# Fitting a nanobody to a DUF4258 domain

How do you grip a surface where exposed nonpolar side chains sit among carboxylates? A binder has to cover the greasy parts without stripping water from acidic groups that it cannot pair. That is the problem posed by this site on a DUF4258 domain-containing protein from Chloroflexota, where a helix, several strands and loops, and the N-terminus all lie within reach.

Target sequence: MQIIYTRHARQRMKKRKVTTKQVEETLTYPDKVEPGDNGGDIAIRRYGGREVRVIYGEPEENNYVVYTVIKPRIR

Starting nanobody (VHH): EVQLVESGGGLVQAGGSLGLSCSASGLTLSLAINGWYRQAPGKQREFVARIYPNGVTFYADTVKGRFTISRDNAKNTVYLQMNSLKPEDTAVYYCSSFEIFSPTYWGQGTLVTVSS

Predicted starting complex, target first:
């Protein structure tokens, strides 16, 4: 499986201090996965008092495209 | 050599049930993300269900509530239980196994035909 980061995703990762390692862990070992819009998915993994949410798609088999990341506070 | 072998396909009447299995050799399924995909004639292959190494599952909306993916680590086998089958579920079903930054492995497929 390959992971491709859009320009928007890279900008959001920098702004929200989400590492490529955290994205990889979230995509491989999510705590949950939810459907997103337009056939994309949301992989979610807890990191302390926050979640890392990776919004991604699989436009071709074996190629994940990360569209954006969100890092909301838990509770 | 890595091999994934699907079995359990066949002809079933609408409303019926069918269980598919995918046995692996040359890799350990519990360390990978495993999935089921399907391809109907004249259509693109589409996602059906996925199970992660930690046991989390995810389903396509069209099968949610009717299909269940599971894994038996001791048998190195992943399953797809299909209930309440519809003619629209007719397709060749493929199992897959993949890890991040590694090649994806595919089975040869098993045909499921749902008659009205």
């Amino acid at each position: 499986m390959q992971i491709i980061y859009t320009r928007h995703a890279r900008q959001r990762m920098k702004k929200r201090k989400v590492t490529t390692k955290q994205v990889e862990e979230t995509l491989t070992y999510p705590d949950k996965v939810e459907p997103g819009d337009n056939g994309g998915d949301i992989a979610i993994r807890r990191y302390g008092g926050r979640e890392v949410r990776v919004i991604y798609g699989e436009p071709e088999e074996n190629n994940y495209v990360v569209y954006t990341v969100i890092k909301p506070r838990i509770r | 050599e890595v091999q994934l072998v699907e079995s359990g396909g066949g002809l079933v009447q609408a409303g019926g049930s069918l269980g598919l299995s995918c046995s692996a050799s040359g890799l350990t399924l519990s360390l990978a993300i495993n999935g089921w995909y399907r391809q109907a004639p004249g259509k693109q292959r589409e996602f059906v269900a996925r199970i992660y190494p930690n046991g989390v599952t995810f389903y396509a909306d069209t099968v949610k509530g009717r299909f269940t993916i599971s894994r038996d680590n001791a048998k190195n086998t992943v399953y797809l239980q299909m209930n309440s089958l519809k003619p629209e579920d007719t397709a060749v079903y493929y199992c897959s196994s993949f890890e991040i930054f590694s090649p994806t492995y595919w089975g040869q497929g098993t045909l499921v035909t749902v008659s009205s």

Numbering runs sequentially along each chain, with no antibody scheme. All structures and outcomes here come from computation, not from an assay. Each candidate is built from, and compared with, the best design so far, which I call the template.

## R50T, Y52R, E99Q and F101T

This candidate ranks far lower than the starting design. In the template, CDR2's Arg50 forms a salt bridge with target Glu58, and Tyr52 rests against target Pro30 and Val33. In CDR3, residues 99 and 101 hydrogen bond to target Met1, backbone to backbone, and Phe101 also meets target Glu24. The candidate has no reliable predicted placement, and no single replacement can be blamed.

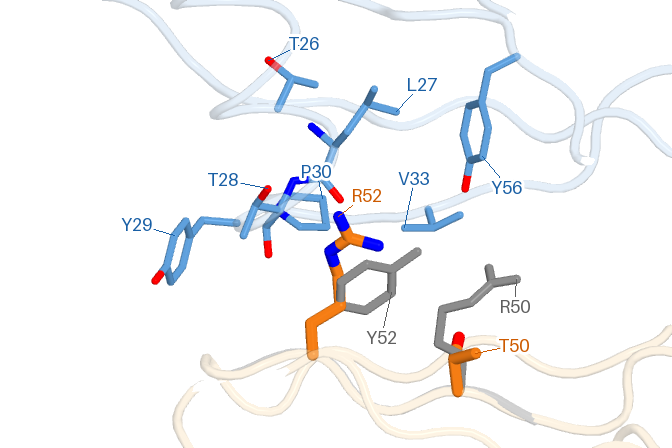
Y52R and R50T overlaid on the template's pose near target Pro30, Val33 and Tyr56, with old side chains gray, new ones orange and target residues blue. These views use one predicted model apiece and draw its polar contacts as dashes; only those that persist from model to model count as bonds in the text.

## R50F, Y52V, F58I and S102V

These replacements underperform badly in silico, leaving the binding mode uncertain. They remove the Arg50 charge and swap the rings at 52 and 58, which both touch target Val33, for smaller branched groups. Valine also replaces Ser102, whose backbone bonds to target Met1. Added hydrophobicity does not seem to make up for lost shape and charge, though the effects cannot be separated.

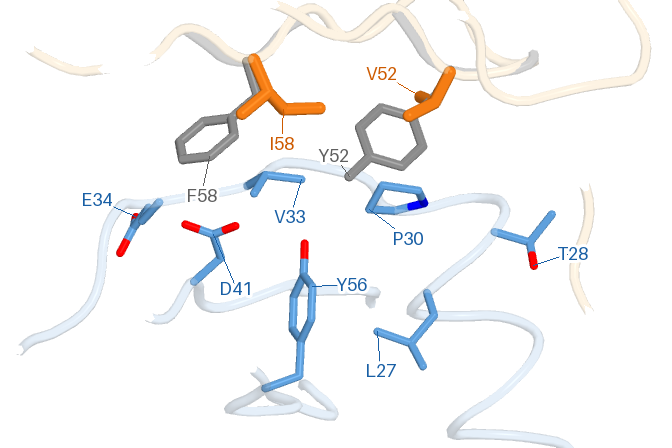
F58I and Y52V superimposed on the template's pose, with target Pro30, Val33 and Asp41.

## I100L

I100L ranks better and becomes the template. In CDR3, Ile100 lies against target Met1, Ile3 and Glu24. Leucine keeps those partners and adds Thr28 on the target helix. Moving the branch one carbon outward may let the same nonpolar volume fit a little more snugly.

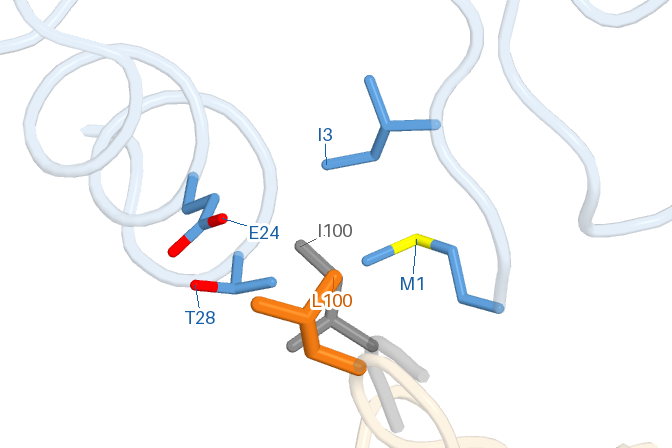
I100L among target Met1, Ile3, Glu24 and Thr28.

## F58Y and E99K

The pair is expected to enhance affinity, and both replacements carry forward. Binder Phe58 already lies along target Val33, Glu34 and Asp41. Tyrosine keeps these, adds Pro35 and hydrogen bonds to Asp41, a natural job for a hydroxyl beside a carboxylate.

Lys99 retains the backbone bond to target Met1. Its positive charge may suit this acidic site, but no salt bridge appears, and neither replacement is tested alone. The gain comes despite binder Ile33 and Tyr52 loosening from target Thr28, and framework Arg45 from target Glu61.

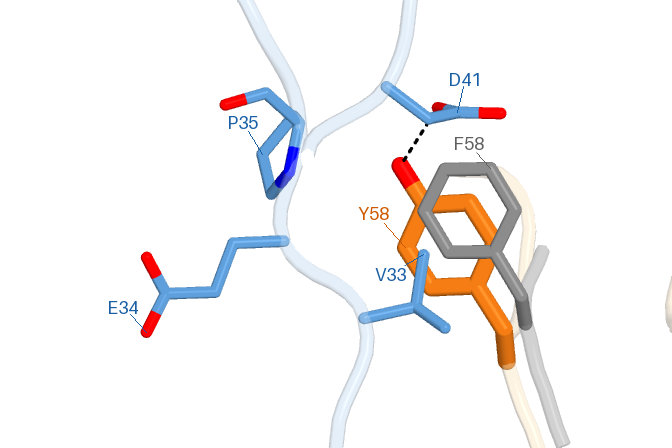
F58Y beside target Val33, Glu34, Pro35 and Asp41.

## Y52S

Y52S is predicted to be severely damaging, and the nanobody no longer docks convincingly. Serine keeps a hydroxyl but lacks the ring that covers target Pro30 and Val33. Proline sits well against aromatic faces, so that ring is probably what matters.

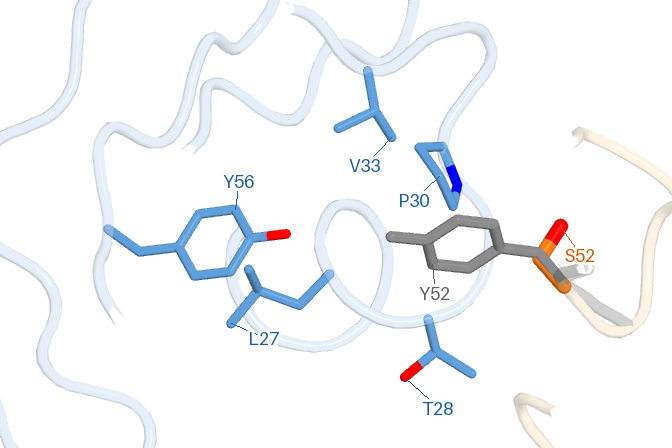
Y52S placed on the template's pose, near target Pro30 and Val33.

## Y52Q

Glutamine here also ranks far worse, with no dependable complex. It reaches farther than serine, but a flexible polar chain is presumably a poor substitute for a broad ring over target Pro30 and Val33.

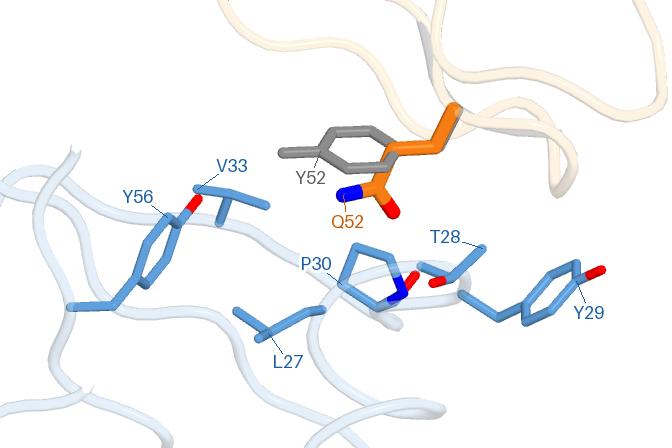
Y52Q overlaid on the template's pose, with target Tyr29, Pro30 and Val33.

## N54Y

A large drop in affinity is predicted for N54Y. In CDR2, Asn54 touches target Tyr29 and hydrogen bonds to the backbone of target Pro30. Tyrosine puts its polar group much farther out and may be too bulky for the spot, although the resulting pose is too uncertain to confirm this.

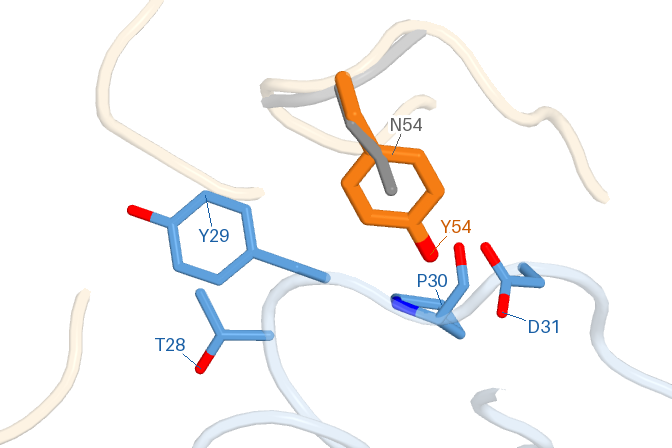
N54Y superimposed on the template's pose, near target Tyr29, Pro30 and Asp31.

## L100G

L100G ranks far lower. In the current template, Leu100 nestles among target Met1, Ile3, Glu24 and Tyr64, whereas glycine only grazes Met1 and Thr28.

Binder Phe101 picks up contacts with target Met1, Leu27 and Tyr56. Meanwhile, binder Asn54 loses target Tyr29, Phe98 loses Met1, and Lys99 loses its backbone bond to Met1. Emptying this position seems to rearrange the interface without adequately filling the gap.

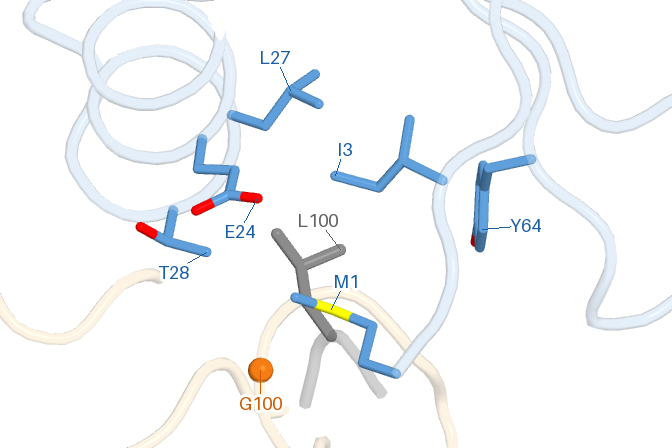
L100G with target Met1, Ile3, Glu24 and Tyr64.

## Y52Q, Y58L, F98W and F101Y

This combination underperforms by a wide margin in silico and has no trustworthy pose. Y52Q is already damaging alone, and Y58L removes the hydroxyl that bonds to target Asp41. We therefore learn little about enlarging Phe98, which lies against target Met1 and Tyr64, or adding a hydroxyl to Phe101 near target Glu24.

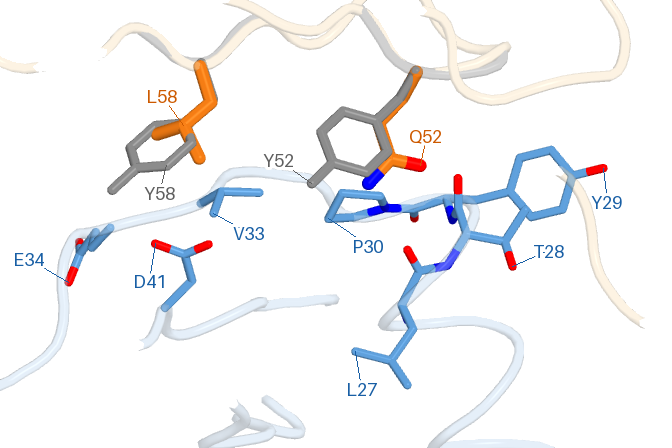
Y58L and Y52Q overlaid on the template's pose, with target Pro30, Val33, Glu34 and Asp41.

## Y58D and K99Y

Together these are expected to reduce affinity sharply, and the docking becomes ambiguous. Asp58 gives up the ring lying along target Val33 to Pro35 and would bring negative charge near target Glu34 and Asp41. Repulsion is plausible, but K99Y also removes a positive charge and may contribute.

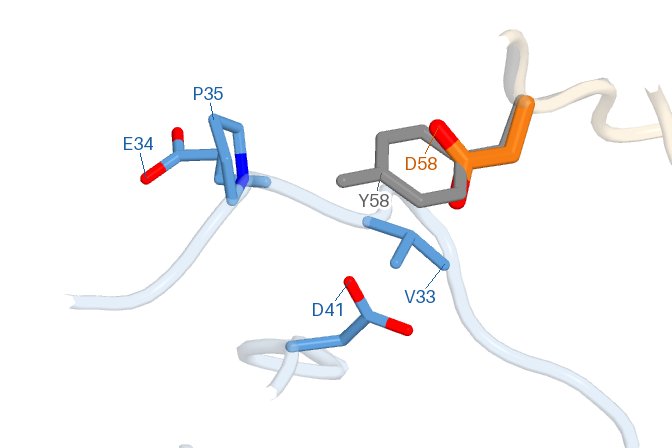
Y58D placed on the template's pose, beside target Val33, Glu34, Pro35 and Asp41.

## Y52E

Y52E ranks far below the template, with no credible placement. A carboxylate is costly to bury against target Pro30 and Val33. Since neutral serine and glutamine fare badly too, the missing ring is the likelier common cause.

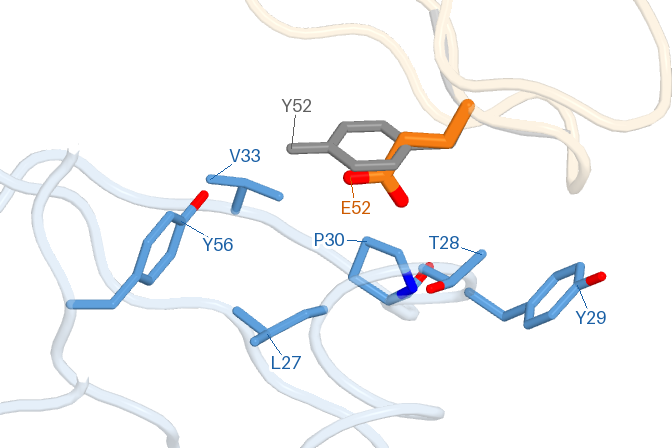
Y52E superimposed on the template's pose, near target Pro30 and Val33.

## L31I, F98H, S102G and T104V

This candidate outperforms the template in silico and takes its place. His98 keeps the contact Phe98 makes with target Met1, and turns a nonpolar contact with target Tyr64 into a hydrogen bond. Val104 trades threonine's hydrogen bond to target Asn62 for close contact with Asn62 and Met1. Gly102 preserves the backbone bond to Met1, while CDR1 position 31 has no steady target contact before or after.

Binder Lys99 loses its bond to target Met1, and Leu100 no longer lies against that residue. CDR3 appears to settle differently around the N-terminus, but this comparison cannot divide the credit.

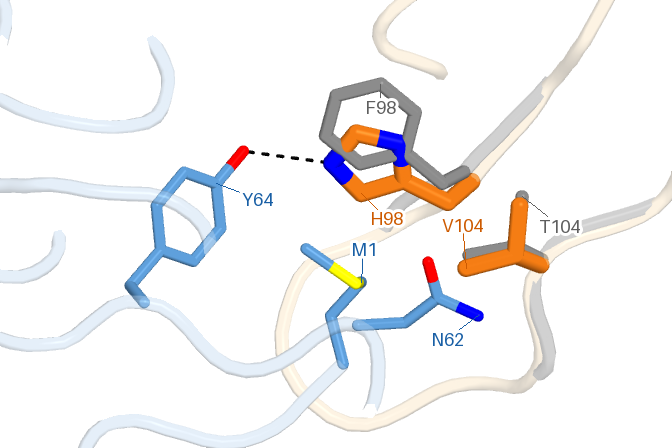
F98H and T104V with target Met1, Asn62 and Tyr64.

## R50L

R50L is predicted to be highly damaging, leaving no well-defined complex. Leucine cannot reproduce the salt bridge from Arg50 to target Glu58, which suggests that this charge pair helps anchor the nanobody. Its loss may also contribute to the earlier results with threonine and phenylalanine here.

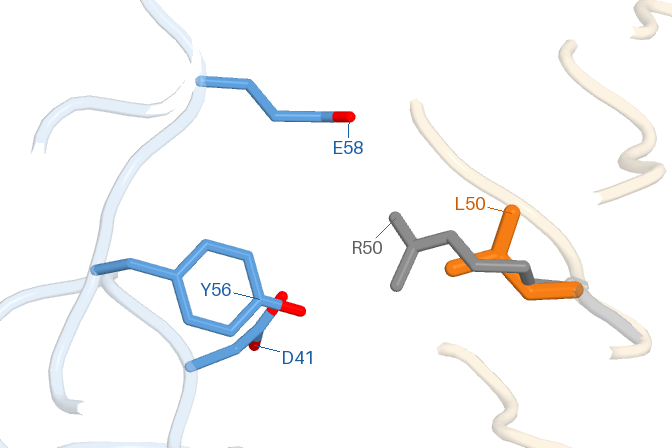
R50L overlaid on the template's pose, near target Asp41, Tyr56 and Glu58.

## P53T

With P53T the design ranks much worse and its placement becomes unreliable. Binder Pro53 leans on the target's Tyr29. Threonine gives up both the ring and its restraint on the backbone, so it may disturb the neighboring Tyr52 and Asn54 as well.

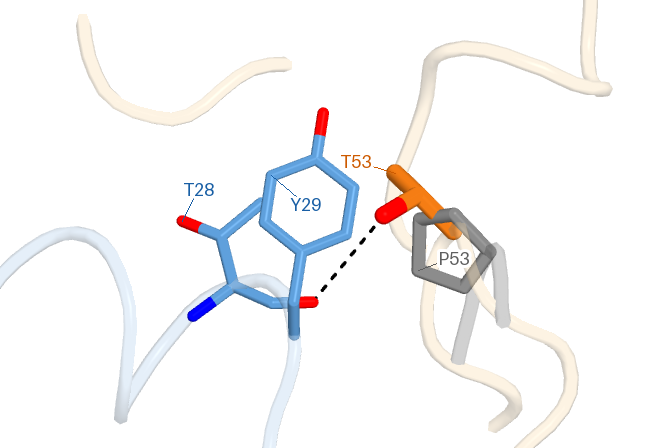
P53T next to target Thr28 and Tyr29.

## P53K, N54L, V56G and Y58I

A steep loss of affinity is expected from this CDR2 set, which yields no convincing pose. It removes the proline against target Tyr29, the amide bonded to target Pro30, the Val56 side chain over target Pro30 and Asp31, and the hydroxyl bonded to target Asp41. Any of these losses could matter.

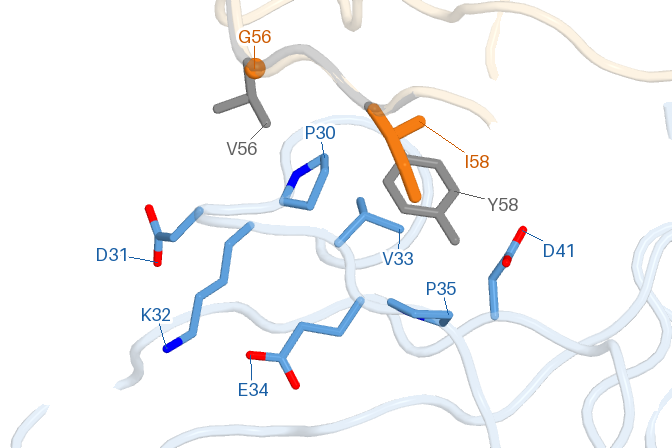
Y58I and V56G superimposed on the template's pose, with target Pro30, Asp31, Val33 and Asp41.

## L100I

Returning to isoleucine is predicted to be tolerated: it ranks about the same, and the template keeps leucine. Both touch target Ile3 and Tyr64, with isoleucine trading Glu24 for Leu27. Leucine's earlier edge apparently depends on its surroundings, and the more general need seems to be aliphatic bulk.

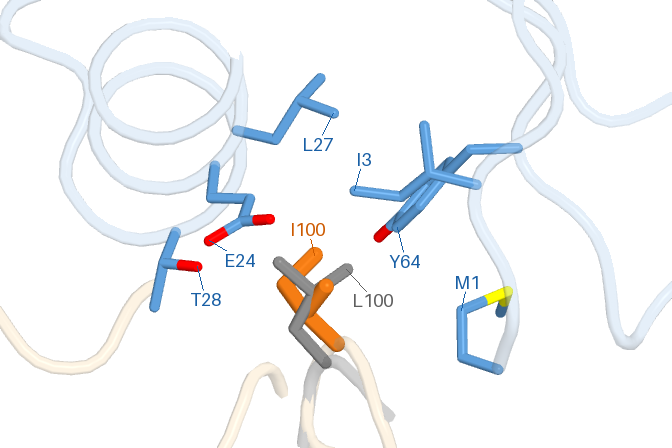
L100I among target Ile3, Glu24, Leu27 and Tyr64.

## G102S

Restoring serine ranks lower, so glycine stays. The backbone bond from Gly102 to target Met1 gives way to a hydrogen bond with target Asn62. Serine does bond to Met1 in earlier templates, so glycine's advantage may be specific to the remodeled CDR3, where its flexibility or small size could help.

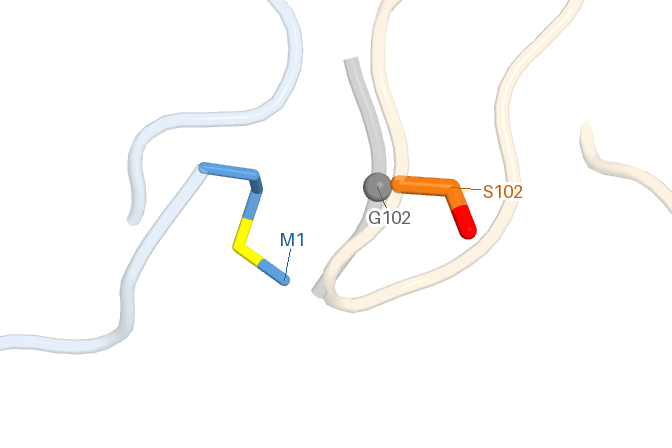
G102S beside target Met1.

## I33V

I33V underperforms heavily in silico. In CDR1, Ile33 only brushes target Leu27, Thr28 and Tyr64, and valine keeps just a faint touch on Thr28. Such light contacts do not explain so large an effect.

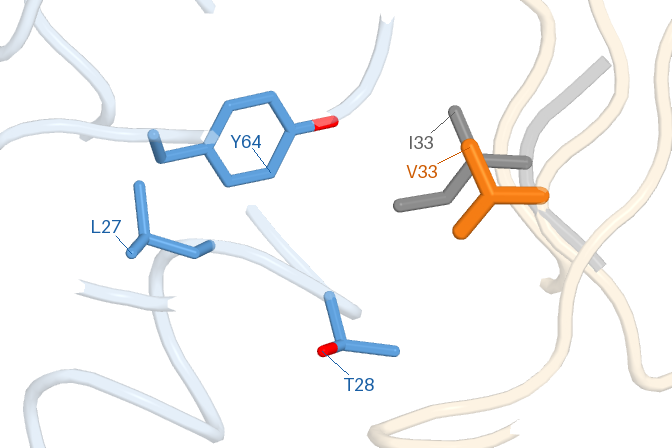
I33V with target Leu27, Thr28 and Tyr64.

## N54F

N54F ranks far worse, and no stable placement emerges. Phenylalanine cannot donate Asn54's hydrogen bond to the backbone of target Pro30. As with tyrosine, having target Tyr29 nearby does not appear to compensate for replacing a compact amide with a ring.

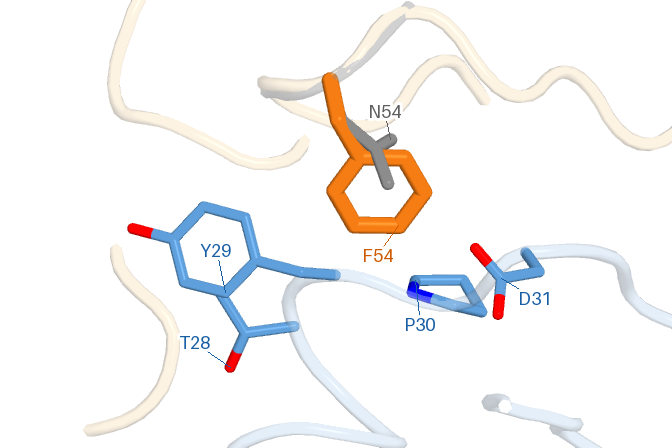
N54F overlaid on the template's pose, near target Tyr29, Pro30 and Asp31.

## The best design and what this target wants

The best design carries L31I, F58Y, F98H, E99K, I100L, S102G and T104V. It ranks far higher than the start, and its interface is predicted with confidence.

Final sequence: EVQLVESGGGLVQAGGSLGLSCSASGLTLSIAINGWYRQAPGKQREFVARIYPNGVTYYADTVKGRFTISRDNAKNTVYLQMNSLKPEDTAVYYCSSHKLFGPVYWGQGTLVTVSS

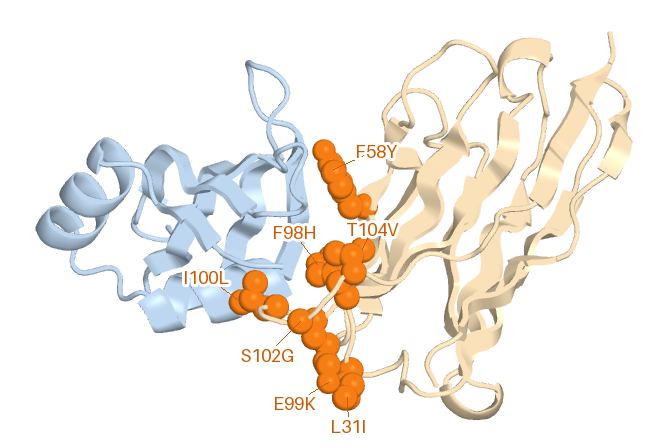
The whole final complex, with the target pale blue, the binder pale orange and side chains that differ from the start as orange spheres.

In CDR2, the predictions favor a precise fit: Arg50 paired with target Glu58, a tyrosine ring at 52 over target Pro30 and Val33, Pro53 against target Tyr29, and a compact donor, Asn54, at the Pro30 backbone. Val56 covers target Pro30 and Asp31, and Tyr58 offers both a ring for the target strand and a hydroxyl for Asp41, though neither is tested alone.

In CDR3, they favor leucine or isoleucine at 100 against target Ile3 and Tyr64, and glycine at 102, which joins Phe101 in backbone bonding to target Met1. His98, bonded to target Tyr64, and Val104, against target Met1 and Asn62, are supported only as part of a group.

The predictions argue against removing the charge at 50, putting nonaromatic polar residues at 52, trading away Pro53, placing an aromatic ring at 54 or emptying position 100. They also favor leaving CDR1's Ile33 intact, however slight its contacts look.